The target, a DUF4238 domain-containing protein from Chlamydiia: MRFALTKDHLDFFYRHHYIEFEELLSPDEVEALLSGIEEVLSKRIKSSWTPEAVYRAGYNIWSENPSVKKVALSSHLAEIASQLSKERTLRLAFDQVLYGAPSETPLFAEPRTLKTLSSVQPVICGLILTLKNDEAFEDPQPKKPGNATFFSPRHPLSFDYLSQNLSTIQYLIVYTGDKALYVHTPTDPHTHVLKKQSYVFGDRLGSSHPIVIKP

The starting design, a 65-residue minibinder: MRALVLSARLIVRRDGSERLAVTLRADDGTIISDSGPPPSLPVDYLNRRARVWRDGDRLTIRLED

Modelled complex:
């Protein structure tokens, strides 16, 4: 960790439900992570990348590539999330690749939160890492590769800006608590994936959702 | 000049220092963006009216009530 969170950072997060860090990942870390994501997605997606295709294929990819796993399970990132959320133990709930490009039928036409997009609950904290950004038309100060935004589960995710940005790649990490459960969530496009893994309503999470930080 | 704050992001730099990145729309429709040190007390700039002027390389923003 290159710096410590201050009281002002914690107060900001409490008040606004997000906080952004510039260049939290180095250019080399960004390159390794982006390369690993592209490797997994090239195997899972046989057609052109669209926001919906990437959302469907880019779920729970961390175990399929060592560079992605290193970031998804990073104790450094989890420590920041732990301090911001005031939760001492965190598990990885899932990871998700986000691709911002115009599409014919945007998957996220309305604002959404992590709570409505997760079948692992309760969600404690999320973070979005920017890996590649071809500037948005309406954003004169685009997020740079390596920037990370941490947010609470109540913070609206404005996926609309992703649909305006061609070739933007972001990586979402979602943390849950030690006692989190599977909850069938109709607004989560991935709720069926956990059913295929023999999850039933109310099941406790297993080793596929590892503890990433504890006291 | 007078403007509407369209976006405001508090960004923590790698060294732990902070900057406030803002995008404004002036009353004449001009879009202005800049960043600089945040005020000493946190304030919510989003969707607030502000007076804005440039002093050399610095953009000064004063919220209106």

The binder's first strand runs alongside target strand Y18–F21. Around it lie the target's helical residues D8 to H16 and loop residues including F3, E22, E23, P140 and Q141. Nothing here is measured in a lab: every structure and outcome is a computer prediction. Each design is compared with the working design, the best so far, and all changes are to the binder.

Q: Binder loop residue R14 hydrogen-bonds to the backbone of target E23. Should R14P go into affinity maturation?

A: Yes, it is predicted to boost binding, and it enters the working design. P14 rests against target E23, and its rigid ring may steady the turn after the first strand.

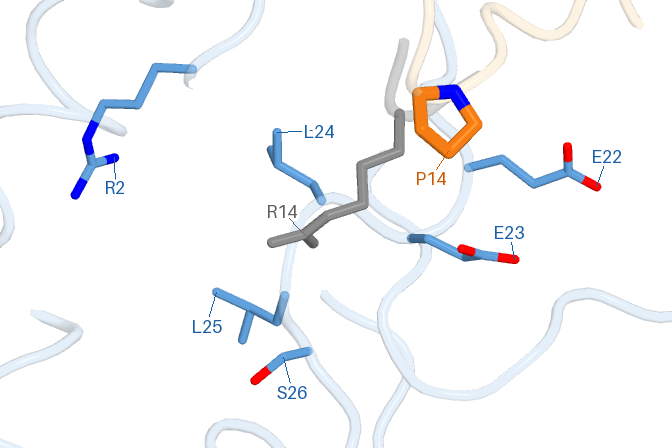
R14P near target E22 and E23, with the old side chain gray, the new one orange and the target blue. Dashes in these pictures mark polar contacts in a single prediction; the text follows the consensus of the predictions, so the two can differ.

Q: Binder L10 lies against target F12, P14 against target E23, and D34 makes a backbone hydrogen bond to target Q141. Do L10I, P14W and D34Q make a better or a worse binder?

A: A far worse one, in prediction, with no reliable placement on the target. Tryptophan may suit the turn poorly, but no change is tested alone.

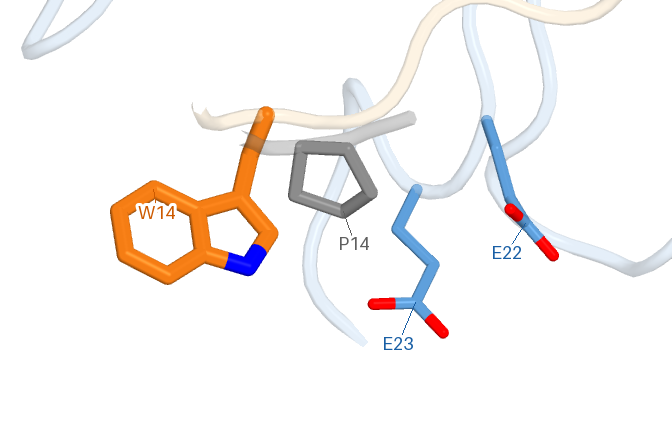
P14W beside target E22 and E23.

Q: Binder V43, in a loop, has no lasting target contact. Is binding preserved with V43P?

A: Yes, predicted binding is essentially unchanged, and the working design stays. P43 now meets target H16, a contact that apparently adds little.

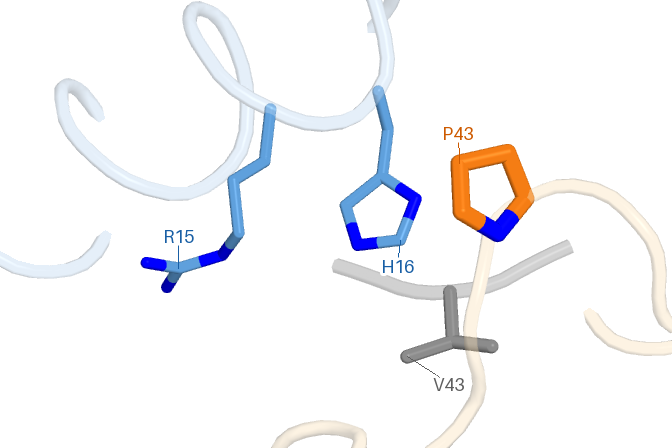
V43P near target R15 and H16, with the old binder laid onto the new pose.

Q: Binder R13 grazes target F3 and E22, P14 contacts target E23, and loop residue P42 sits on target F12. Should R13N, P14E and P42N go forward?

A: They are optional and are left out, as predicted binding seems unaffected. N13 remains marginal, N42 meets target R15, and E14 brings a like charge near target E23. Backbone hydrogen bonds are lost at target H9 and Q141 and gained at Y18, so the effects may cancel.

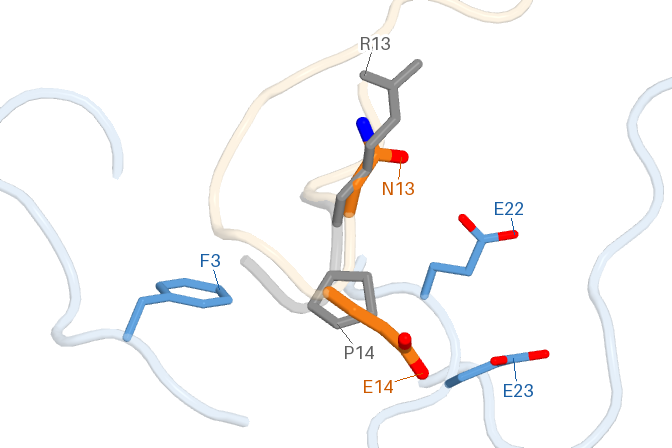
P14E and R13N with target F3, E22 and E23.

Q: Binder R13 and D15 brush target F3, while the backbone of G16 hydrogen-bonds to target H9. Do R13K, D15G and G16M help or hurt?

A: They are predicted to hurt greatly, leaving no trustworthy pose. Moving a glycine could upset the turn between the first two strands, though the cause is not isolated.

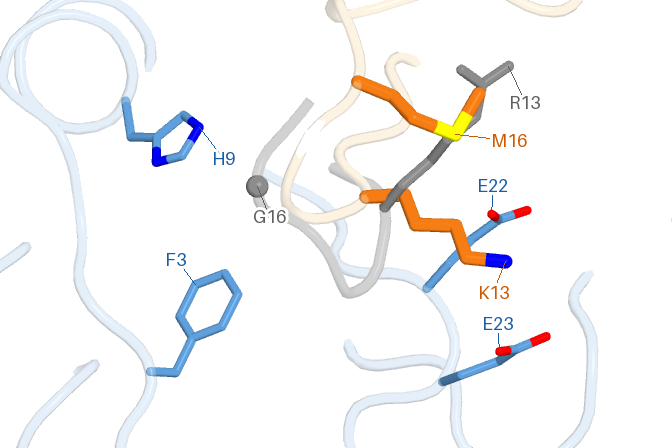
R13K and G16M with target F3, H9, E22 and E23.

Q: Binder T60, on the fifth strand, makes no steady target contact. Is binding preserved with T60R?

A: Yes, it is essentially preserved in the model, and the change is not kept. R60 is also away from the interface, which likely explains this, although binder R13 gains a salt bridge to target E22.

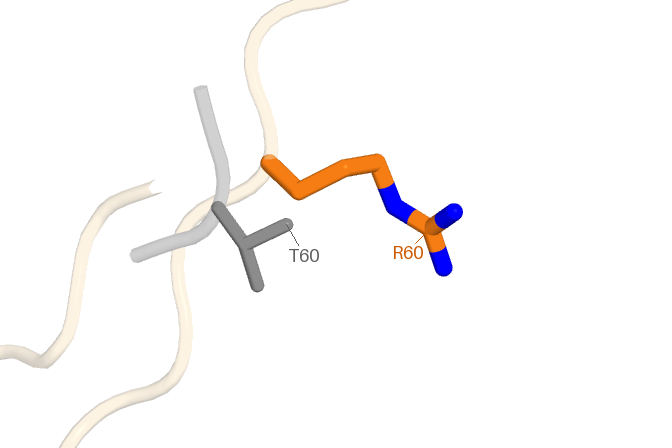
T60R, with no target residue close enough to draw.

Q: Binder R9 forms a salt bridge with target E20 and a hydrogen bond to the target Q141 backbone. Binder L10 touches target F12, and E18 hydrogen-bonds to target H9. Should R9M, L10K and E18P advance?

A: No, they are predicted to undermine binding severely, and the pose becomes uncertain. Losing the salt bridge, putting a charge beside an aromatic ring and placing proline in a strand could each contribute.

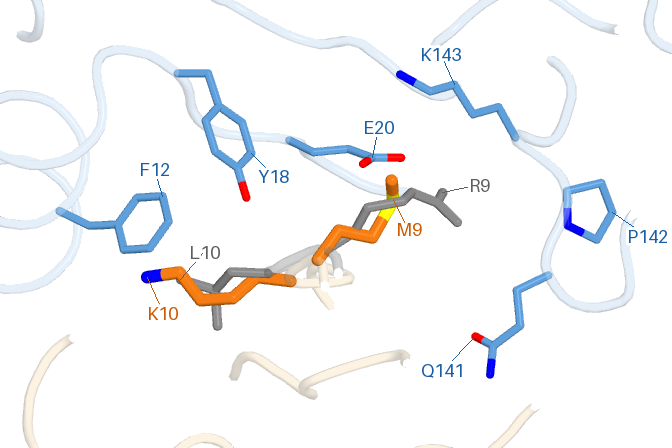
R9M and L10K near target F12, Y18 and E20, with the variant laid onto the earlier design's pose.

Q: Binder V12 nestles among target F3, H9, I19 and F21, pairing its backbone with target E20 and E22. Binder L10 and P42 both touch target F12. Do L10H, V12K and P42L give a better or a worse binder?

A: A much worse one is predicted, with no dependable pose. Burying lysine in a largely hydrophobic pocket is a plausible cause, though the other changes may share the blame.

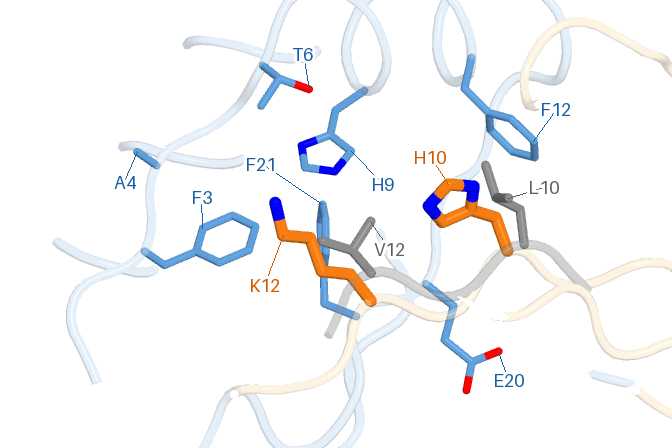
V12K and L10H among target F3, H9, F12 and F21.

Q: Binder A21, on the second strand, just reaches target Q141. Does binding hold up with A21V?

A: No, predicted binding falls. V21 presses on target Q141, and binder A8 gains a backbone hydrogen bond, but G16 and D34 lose theirs. The extra bulk may shift the binder.

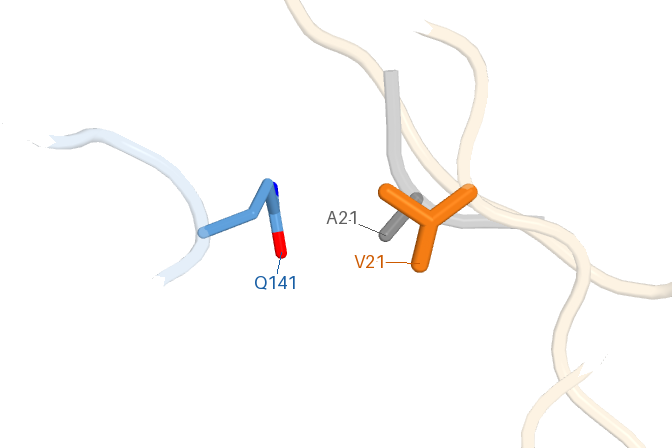
A21V beside target Q141.

Q: Binder R9, on the first strand, links target E20 and Q141. Should R9Q go into affinity maturation?

A: No, it is expected to weaken binding, and no clear pose emerges. Neutral glutamine cannot form the salt bridge, which probably matters.

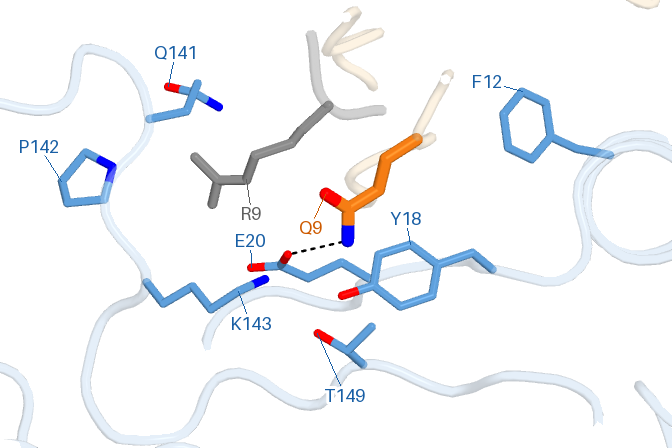
R9Q near target Y18, E20 and Q141.

Q: Besides R9's links, binder S33 on the third strand contacts target P140 and Q141, and P42 contacts target F12. Is the binder better or worse with R9Q, S33A and P42A?

A: Neither; it stays comparable in prediction and is not adopted. Q9 leans on target Y18, A33 keeps target P140, and A42 skims target R15. The alanines seem to offset R9Q, though the contacts do not show how.

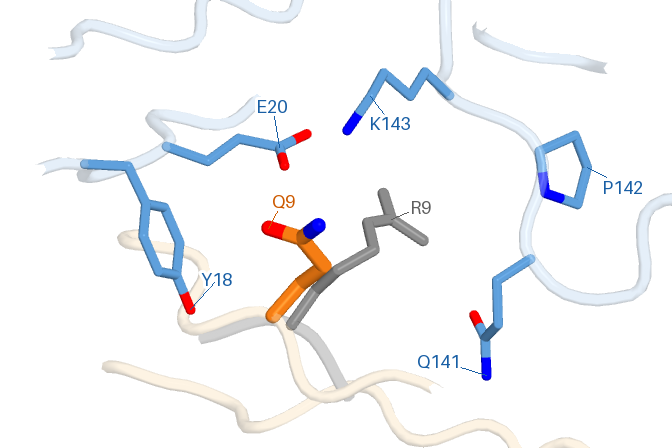
R9Q with target Y18, E20, Q141 and K143.

Q: Binder L10 rests on target F12, R13 is at the fringe of target F3 and E22, and G16 bonds to target H9. Is binding preserved with L10F, R13H and G16D?

A: No, predicted binding drops sharply, with no credible pose. Both designs that replace G16 fare badly, hinting that the turn needs glycine's flexibility.

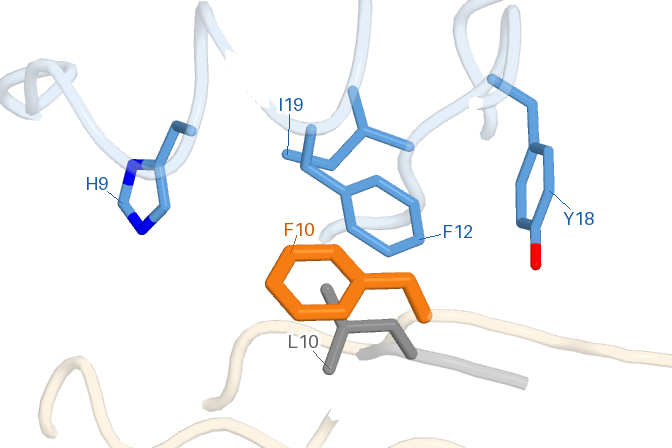
L10F among target H9, F12, Y18 and I19.

Q: Binder V12 occupies the target pocket at F3, I19 and F21, while D15 and S35 lightly touch target F3 and Q141, respectively. Should V12F, D15E and S35Q go forward?

A: No, they are predicted to reduce binding, and the placement is uncertain. Phenylalanine may be too large for the pocket, but it is not tested alone.

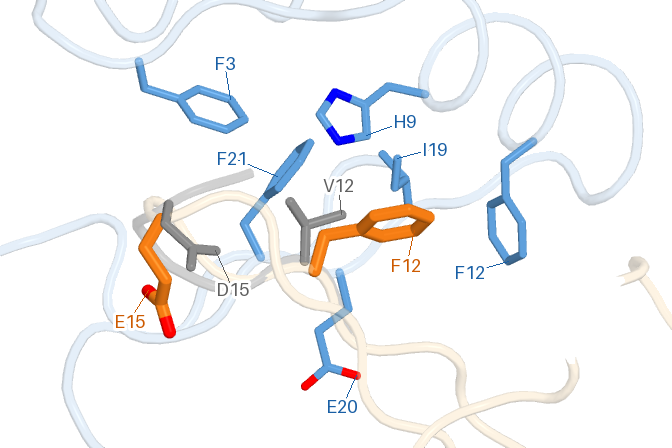
V12F and D15E near target F3, H9, I19 and F21.

Q: Binder R13 has only glancing contact with target F3 and E22, and loop residues V43 and L46 have no steady contact. Do R13H, V43P and L46V make a better or a worse binder?

A: A better one, by prediction, and all three join the working design. H13 hydrogen-bonds to target E22, P43 grazes target H16, and V46 stays clear. Backbone hydrogen bonds form from binder L10 to target Y18 and from P42 to target H16, while G16 loses its own. V43P alone is neutral, so H13 may contribute, but the credit remains shared.

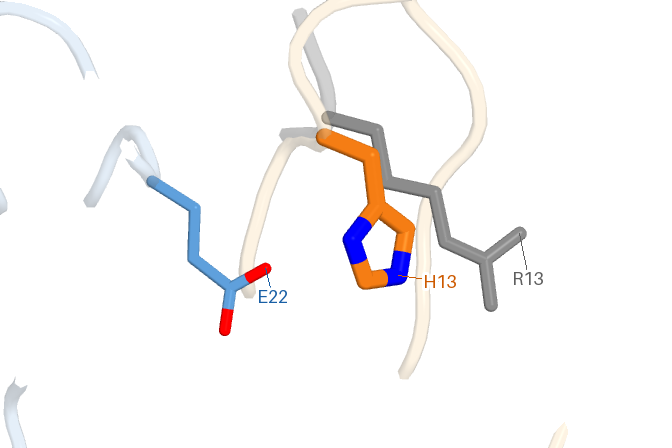
R13H beside target E22.

Q: Binder E18, on the second strand, hydrogen-bonds to target H9. Is binding preserved with E18A?

A: It is preserved and improved in the model, so the change is kept. A18 makes no lasting contact, but binder G16 regains its bond to target H9 and D44 bonds to target H16, while L10 loses its bond to target Y18. Perhaps glutamate costs more to strip of water than its hydrogen bond repays.

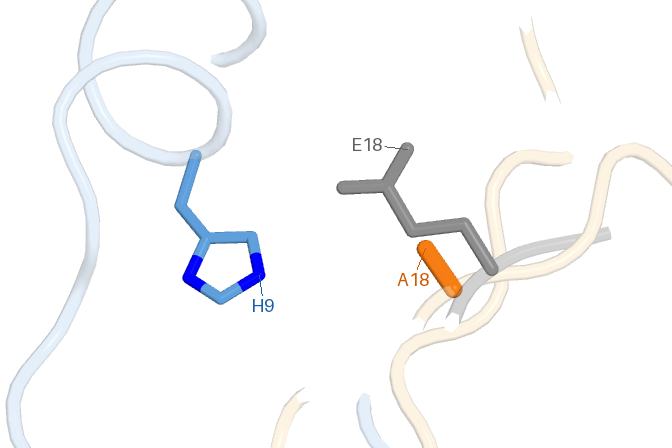
E18A beside target H9.

Q: Binder A8 skims target Y18, L10 contacts target F12, and loop residue L41 lies against target D11 and R15. Should A8M, L10F and L41F go into affinity maturation?

A: Yes, they are predicted to boost binding and enter the working design. M8 covers target F12 and makes a backbone hydrogen bond to target Y18. F10 meets target F12 and I19 and pairs its backbone with target E20. F41 makes only light contact, and binder D44 loses its bond. Fuller hydrophobic packing is the likely gain, which suggests L10F's earlier poor showing reflects its context.

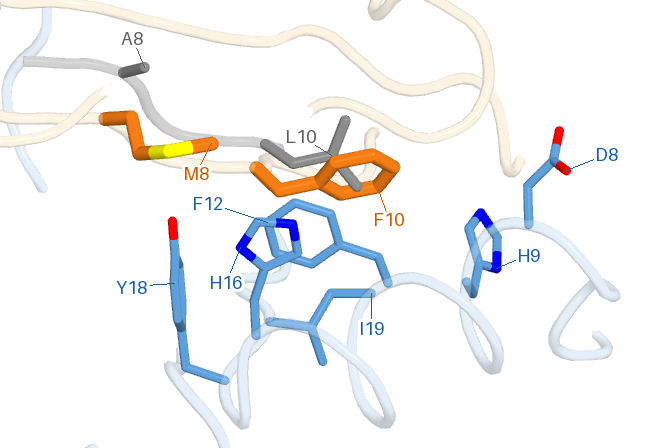
L10F and A8M near target F12, Y18 and I19.

Q: Binder R9 still ties target E20 to Q141. Does R9I make a better or a worse binder?

A: A worse one is predicted, so arginine stays. I9 touches both target residues, but its side chain offers neither charge nor hydrogen bonds, which probably explains the loss.

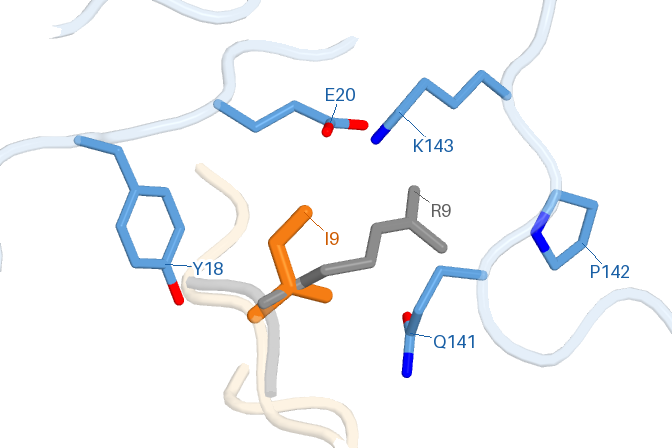
R9I near target E20, Q141 and K143.

The best design carries A8M, L10F, R13H, R14P, E18A, L41F, V43P and L46V. It is predicted to bind far better than the start, with a confidently modelled interface.

Its sequence: MRALVLSMRFIVHPDGSARLAVTLRADDGTIISDSGPPPSFPPDYVNRRARVWRDGDRLTIRLED

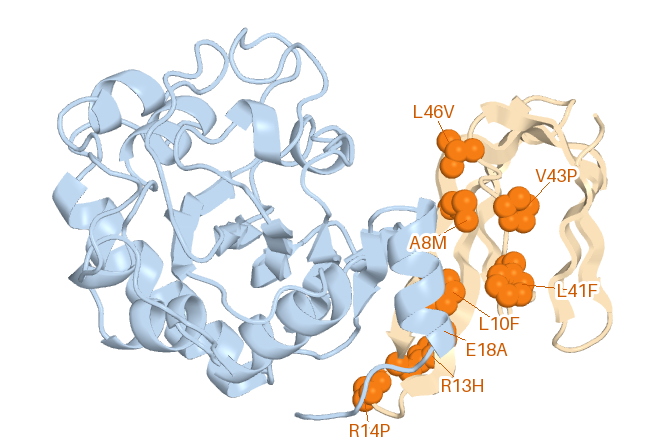
The final complex, with the target pale blue, the binder pale orange and the changed side chains as orange spheres.

The predictions favor a binder strand whose backbone pairs with target Y18, E20 and E22. Along it, they favor large hydrophobic side chains at binder positions 8 and 10 over target F12, and compact valine at 12 in the pocket of target F3, I19 and F21. Arginine is preferred at binder position 9, facing target E20, although one combination manages without it. The favored turn has binder H13 bonding to target E22, proline at 14 and glycine at 16, followed by a small alanine at 18.

The predictions argue against extra bulk at binder position 21. More tentatively, since these changes come only in groups, they disfavor lysine at 10, lysine or phenylalanine at 12, proline at 18 and replacing G16.